The target was the flagellar protein FliS from Granulicella, or possibly one domain of it. Its binding site was largely helical, combining nonpolar side chains with several charged ones.

Target sequence: MTNLASLEYRRAATQQASVVGLVIALHDTLIGNLKRAADAMDRNDIATRCDQLIHGFKVITQLEAMLDRNNGGAAAVSIERFYKHVRAQMLNAQFKLDPAILRDQVRVVMEVRQAWQQVDSAPMEARRTQPNYPSAPVEILQPIETEAHTSFSCSG

The starting design was an 89-residue minibinder: DEMSSKDKKELLQNTFKEAASVFEKSKEAAKAGGSGLKEAAKLLKDAKASVALANEQLSIAPEYEPEEVLKDIGYDEIKEAVDELDAEL

Co-folded model of the target and the binder:
């Protein structure tokens, strides 16, 4: 999926066929936002960093809303916890101006994106189930080990 | 689950501190004139973007708004000066 405008067109096409495809495209968009924000941090490009983080936060909100509507169990808890953690790390990266935090989140979000790709590619008997989200890739769910970790104690 | 009001305010204040620092650099660049005007305009855009980001993720305390923060740091005044000088080129 190329961008949010493409997602709007696909959403209008079919409700069922667009859900998994939209989820994958939103993850690709979020990954792009995180990569560009990290690159902007490396070159001290404040406007680009902020714009890309803002777009990333909006994409996460859209993902949560879509997945919440189509889920009602243990996967919903893991999904909410996952995106809450990604948000917290994005805030921490902004606070510390540390692009490595964003690049770690690229890796984590890409893992979830690939899990959705496997759901989309699965045989008919397994199609349209939500994947299990990573609840504990240890280095990704490690406490934020930045200088400001304790100052963000309530960010979850 | 969510950040406390105190922690949200602290994070917002830290991002606005960045905006204020960038704004002061914009004022210094504008004093240089010439190519300094382009740098000043870029830094003003940076300051506005930093304020926008802070407000995207946090519930703003009732005493703060993005427009009020921009006003408090003098954004509109220096932007007008930069735009006027740039137009004379």
């Amino acid at each position: 999926m190329t961008n949010l405008a493409s997602l709007e067109y696909r959403r209008a096409a079919t409700q069922q066929a667009s859900v998994v495809g939209l989820v994958i495209a939103l993850h690709d968009t979020l990954i792009g936002n995180l990569k560009r924000a990290a690159d902007a941090m490396d070159r001290n490009d404040i406007a680009t960093r902020c714009d890309q983080l803002i777009h990333g936060f909006k994409v996460i909100t859209q993902l949560e809303a879509m997945l919440d509507r189509n889920n009602g169990g243990a996967a919903a808890v893991s999904i909410e916890r996952f995106y809450k953690h990604v948000r917290a790390q994005m805030l921490n990266a902004q606070f510390k101006l540390d692009p490595a935090i964003l690049r770690d989140q690229v890796r984590v979000v890409m893992e979830v994106r690939q899990a959705w790709q496997q759901v989309d590619s699965a045989p008919m008997e397994a199609r349209r189930t939500q994947p299990n989200y990573p609840s504990a890739p240890v280095e990704i769910l490690q406490p934020i080990e930045t200088e400001a970790h304790t100052s963000f104690s309530c960010s979850g | 689950d969510e950040m406390s009001s105190k922690d949200k305010k602290e994070l917002l204040q830290n991002t606005f501190k960045e905006a204020a620092s960038v704004f002061e650099k914009s004022k210094e660049a504008a004093k240089a004139g010439g190519s300094g005007l382009k740098e000043a305009a870029k830094l003003l855009k940076d300051a506005k973007a930093s304020v926008a980001l802070a407000n995207e993720q946090l519930s703003i305390a009732p005493e703060y708004e993005p427009e009020e923060v921009l006003k408090d740091i003098g954004y509109d005044e220096i932007k007008e000066a930069v735009d006027e000088l740039d137009a004379e080129l």

Binder helix 1 initially placed L11 and N14 against target F95 and paired E18 with target R49. Along helix 2, binder K45, D46 and A49 lay by target A47, while L53, E56 and Q57 covered a patch including target I54, F57 and L91. All structures and outcomes here were computed predictions, with no experimental test behind them.

## Candidate 1

D7→T + D46→V left the modelled interaction essentially unchanged. Binder position 7 had no lasting target contact either way. Valine at 46 still lay against target I46 and removed a negative charge near target D45, but gave up the hydrogen bond to the target's A47 backbone. These effects may have cancelled, and the starting design was retained.

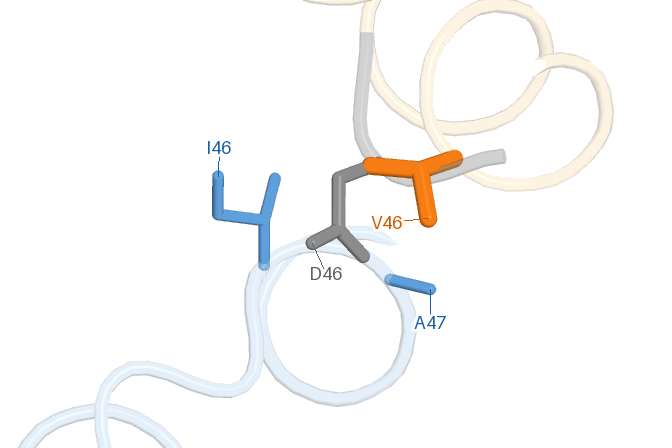
D46→V beside target I46 and A47, with the old side chain gray, the new one orange and target residues blue. Only one of the repeated predictions is pictured each time, with dashes for its possible hydrogen bonds; the text goes by what most predictions agree on, which may be fewer bonds.

## Candidate 2

L11→P + E18→I + L53→K had a strongly negative predicted effect, and no reliable complex emerged. Each substitution had a plausible cost. Proline could disrupt helix 1 beside target L91 and F95, isoleucine could not form a salt bridge with target R49, and lysine brought charge to a leucine's place among target C50, L53, I54 and F57.

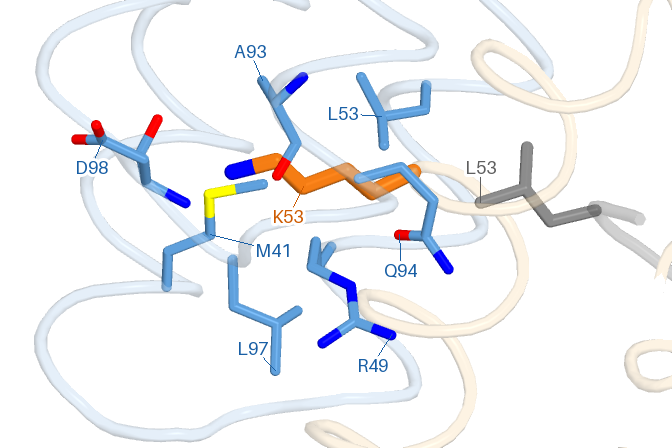
L53→K laid onto the earlier design's pose, near target R49, L53, Q94 and L97.

## Candidate 3

With E39→K + S50→T + Y64→F, the modelled interaction became much stronger. Binder positions 39 and 64 made no regular target contact, and threonine 50, like serine, only brushed target I46 and C50. However, the binder repositioned: its E56 gained a salt bridge with target K58, and its D46 no longer sat close to target D45. Better charge pairing may explain the gain, although no single substitution could be credited. This became the best design so far.

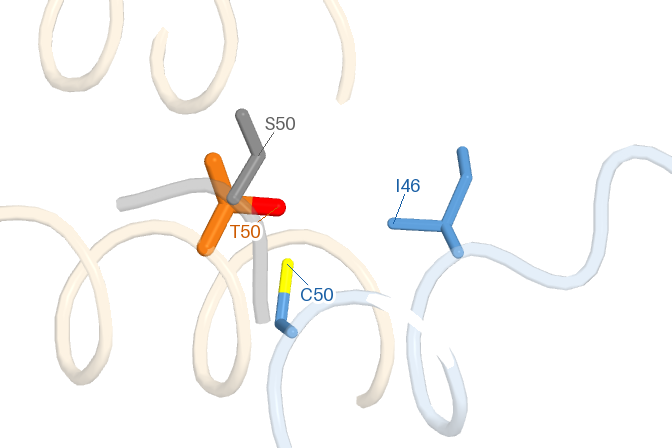
S50→T next to target I46 and C50.

## Candidate 4

A52→F + E56→I made the modelled interaction far weaker, leaving the binder's placement uncertain. Binder E56 had rested against target I54, F57 and K58 while pairing with the lysine's charge, which isoleucine could not do. Phenylalanine may also have been too bulky where alanine had just reached target I54.

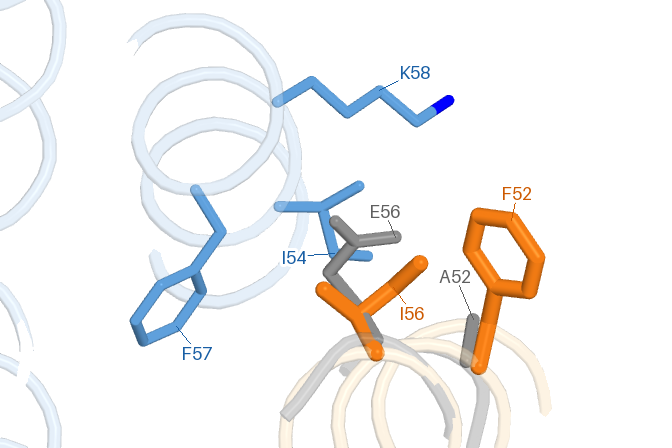
E56→I and A52→F with target I54, F57 and K58.

## Candidate 5

The predicted effect of E2→K + K8→Q + T15→Y was strongly negative. Binder positions 2 and 8 stayed clear of the target, while tyrosine 15 pressed against target Q94, which threonine had only grazed. Some packing appeared elsewhere, including binder M3 against target L91, but the salt bridge from binder E56 to target K58 disappeared. The added packing may have been poor compensation for that pair.

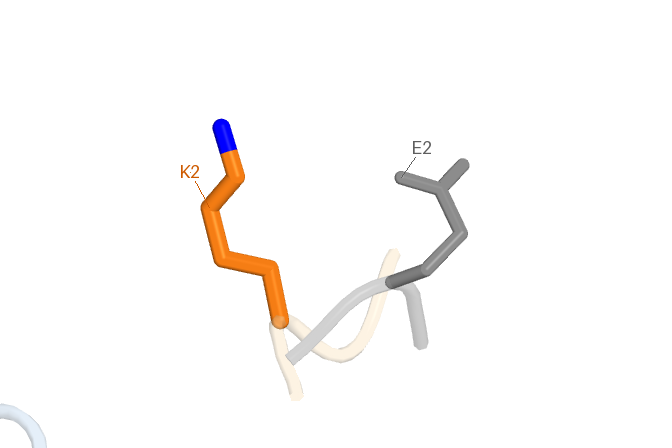
E2→K, with the old binder laid onto the new pose and no target residue near enough to draw.

## Candidate 6

D1→S + L11→M strengthened the modelled interaction. In the best design so far, leucine 11 had contacted only target F95; the longer, more flexible methionine reached L91 and N92 as well. Serine 1 skimmed target V138, and binder M3 gained contact with target L91, although binder Q57 left target F57. Wider coverage by methionine 11 was a plausible explanation, and both substitutions were carried forward.

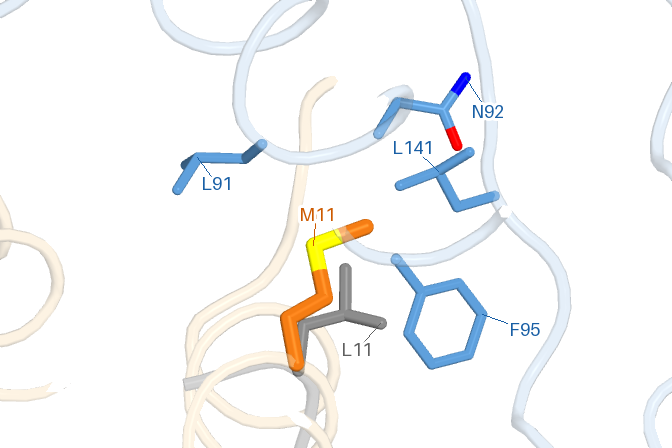
L11→M near target L91, N92, F95 and L141, with the old binder laid onto the new pose.

## Candidate 7

For A52→D + Q57→E, the predicted effect was negative. Binder position 52 still lightly touched target I54, and position 57 still met target L91, so the contacts alone did not explain the decline. Both substitutions placed a carboxylate beside a nonpolar side chain, possibly costing it hydration without supplying a charged partner.

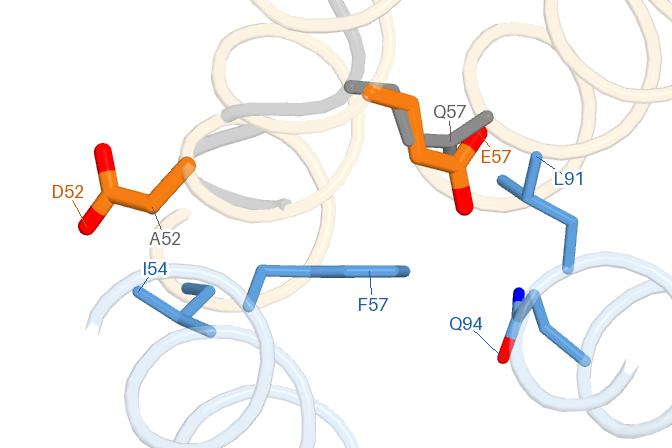
Q57→E and A52→D among target I54, F57, L91 and Q94.

## Candidate 8

D46→I + E56→I + I60→V weakened the modelled interaction greatly, and no dependable binding arrangement was found. Isoleucine 56 again ruled out the salt bridge with target K58, and valine shortened a binder side chain that had lain against target F57 and R87. Binder D46 had hydrogen-bonded to the target's A47 backbone, but valine had been tolerated there, making position 46 a less likely cause.

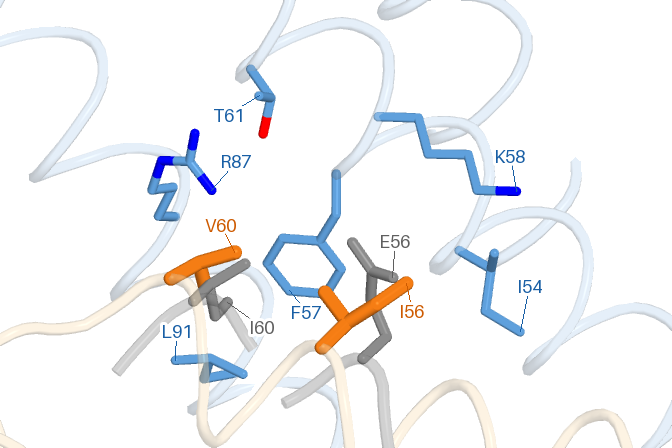
E56→I and I60→V facing target I54, F57, K58 and R87.

## Candidate 9

The modelled interaction grew weaker with M11→L + Y75→H. Leucine 11 kept its contacts with target L91 and F95 but fell short of N92. Position 75, in binder helix 4, was away from the interface, and binder Q57 regained contact with target F57. The result suggested that methionine's reach was useful, though the histidine could have contributed indirectly.

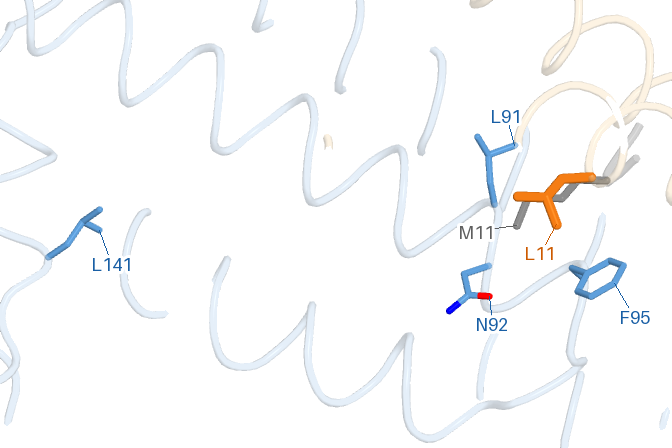
M11→L beside target L91, N92 and F95.

## Candidate 10

E18→W + I60→M had a large negative predicted effect. Binder E18 had made both a salt bridge with target R49 and a hydrogen bond to target Q94; tryptophan exchanged these for contact with target L97. Methionine 60 preserved the contacts with target F57 and R87, while binder M3 lost target L91. Removing the glutamate's two polar links seemed the likeliest cause.

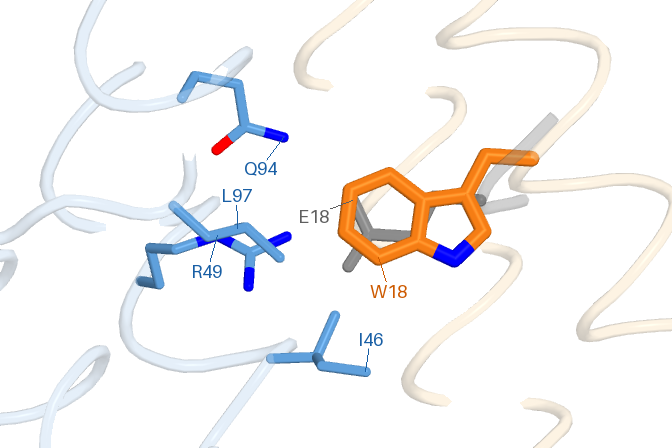
E18→W near target I46, R49, Q94 and L97.

## Candidate 11

After S1→E + T50→E, the modelled interaction was much weaker. Binder residue 1 lost its faint contact with target V138, while glutamate 50 settled against target I46 and C50 and formed a salt bridge with R49. The binder moved, however: its E18 lost both target R49 and Q94, and its D46 lost the hydrogen bond to target A47. The new glutamate may have competed for the arginine, trading several established links for one.

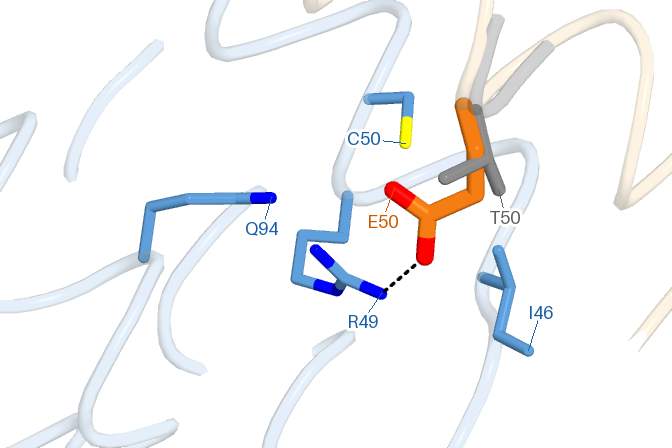
T50→E with target I46, R49, C50 and Q94, the old binder laid onto the new pose.

## Candidate 12

E10→Q + K45→A had a roughly neutral predicted effect. Glutamine 10 grazed target F95 as glutamate had, alanine 45 made less contact with target A47 than lysine, and binder E18 picked up target F152. Neither original charge appeared essential, but the best design so far stayed in place.

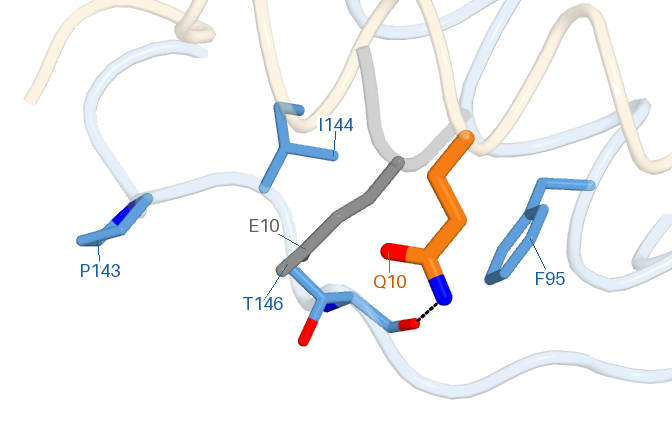
E10→Q near target F95, P143, I144 and T146.

## Candidate 13

With E18→P + E56→K, the predicted effect was sharply negative, and the binder could not be placed with confidence. The pair removed both glutamates that bridged to target R49 and K58. Proline probably also strained binder helix 1, while lysine 56 would have faced a like charge in target K58.

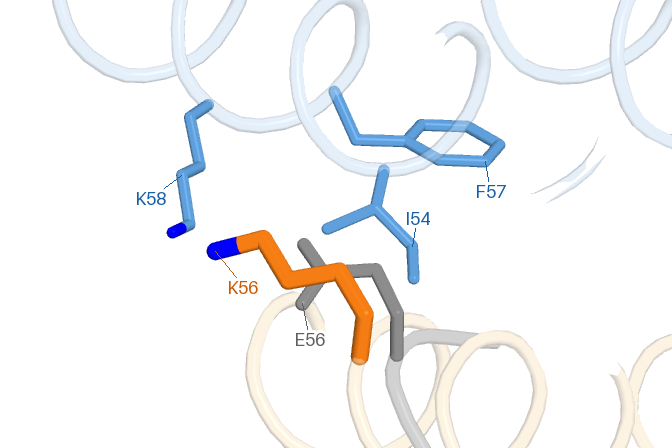
E56→K opposite target I54, F57 and K58.

## Candidate 14

E18→D + D46→N + L53→M left the modelled interaction far weaker, with no trustworthy bound structure. Although each was chemically conservative, aspartate 18 may have been too short to link target R49 and Q94. Methionine may have fitted less well than branched leucine among target C50, L53, I54, F57 and Q94. Asparagine 46 removed a charge near target D45, but the three effects could not be separated.

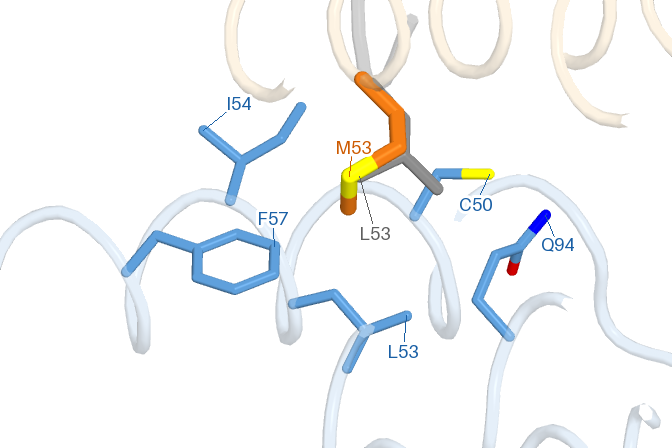
L53→M laid onto the earlier design's pose, among target C50, L53, I54, F57 and Q94.

## Candidate 15

The predicted effect of E2→D + M11→L was negative. Shortening binder residue 2 reduced a salt bridge with target K84 to a glancing contact, and leucine 11 again missed target N92. Either could have mattered, but a second decline with leucine, alongside a different substitution, supported methionine at position 11.

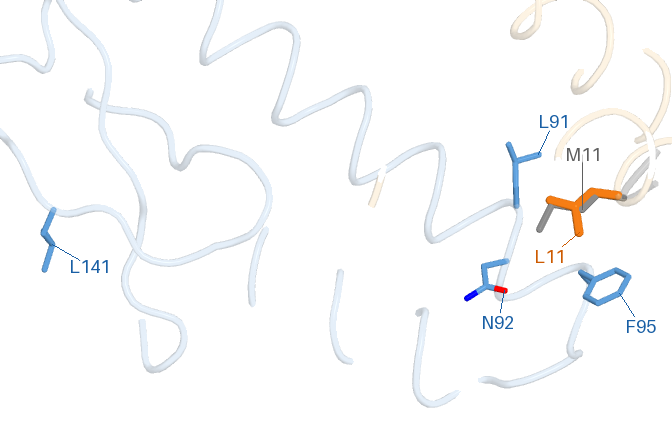
M11→L with target L91, N92, F95 and L141.

## Candidate 16

S1→M + D46→N made little difference to the modelled interaction and was not adopted. Binder residue 1 exchanged a light contact with target V138 for similarly light ones with H85 and Q89. Asparagine 46 kept the contact with target I46 and the hydrogen bond to the A47 backbone while removing the like charge near D45. That repulsion therefore seemed minor, and asparagine was unlikely to explain candidate 14.

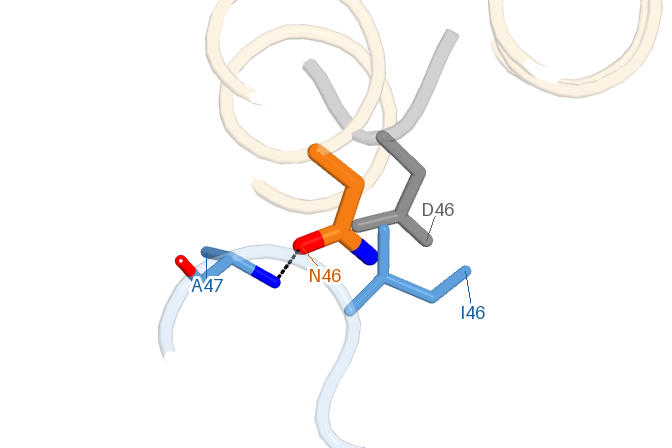
D46→N beside target I46 and A47.

## Candidate 17

F16→T + P62→K had a positive predicted effect. Neither binder position contacted the target consistently, before or after. The binder nevertheless shifted, bringing its F64 against target R87 and taking its M3 away from target A88 and L91. Replacing proline may have let helix 2 sit differently, but the contacts did not establish a cause. This candidate became the best design so far.

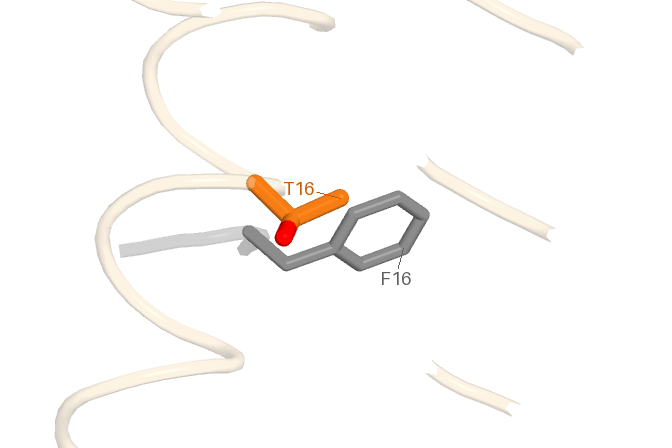
F16→T, with no target residue close enough to be drawn.

## Candidate 18

E18→Y + F64→L made the modelled interaction considerably weaker. Tyrosine 18 lay against target I46, abandoning the glutamate's links to R49 and Q94. Leucine 64 only skimmed target R87, where phenylalanine had offered a broad ring, and binder T50 lost target C50. As with tryptophan, aromatic bulk at position 18 apparently could not replace the polar pairing, though the smaller residue 64 may have added to the loss.

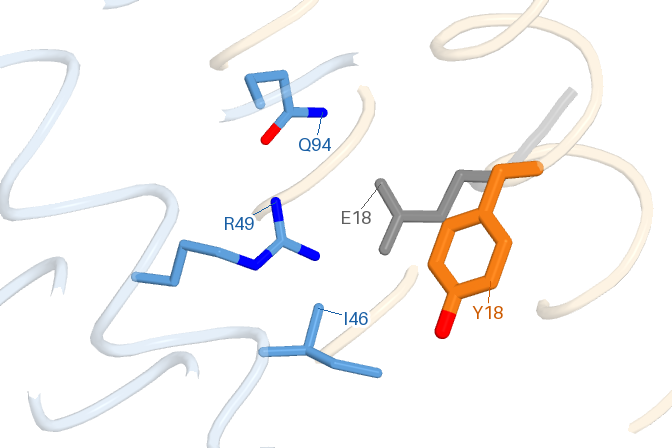
E18→Y near target I46, R49 and Q94.

## The resulting design

Candidate 17 was the best overall, with a confidently predicted interface and a modelled interaction much stronger than at the start. It carried D1→S + L11→M + F16→T + E39→K + S50→T + P62→K + Y64→F.

Final sequence: SEMSSKDKKEMLQNTTKEAASVFEKSKEAAKAGGSGLKKAAKLLKDAKATVALANEQLSIAKEFEPEEVLKDIGYDEIKEAVDELDAEL

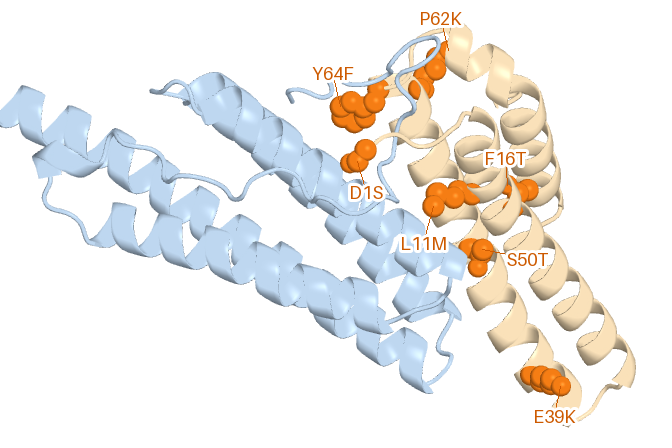
The final complex, with the target pale blue, the binder pale orange and side chains that differ from the start as orange spheres.

The predictions favored a nonpolar center flanked by two glutamates. Binder L53 occupied the patch formed by target C50, L53, I54, F57 and Q94, while E18 linked to target R49 and Q94, and E56 paired with target K58. Every candidate that replaced one of these three fared far worse, although always with other substitutions present.

Around this center, the predictions favored methionine over leucine at binder position 11, against target L91 and F95, though its extra contact with N92 was absent from the final model. They also supported keeping binder I60 against target F57, F64 against target R87, a small residue at 52 and neutral Q57 beside target L91. Binder positions 10, 45 and 46 tolerated uncharged replacements.

The changes to avoid, on this predicted evidence, were proline in the contacting part of helix 1, unpaired charge beside nonpolar target residues, a competing glutamate at binder position 50, and extra bulk gained at the expense of either salt bridge.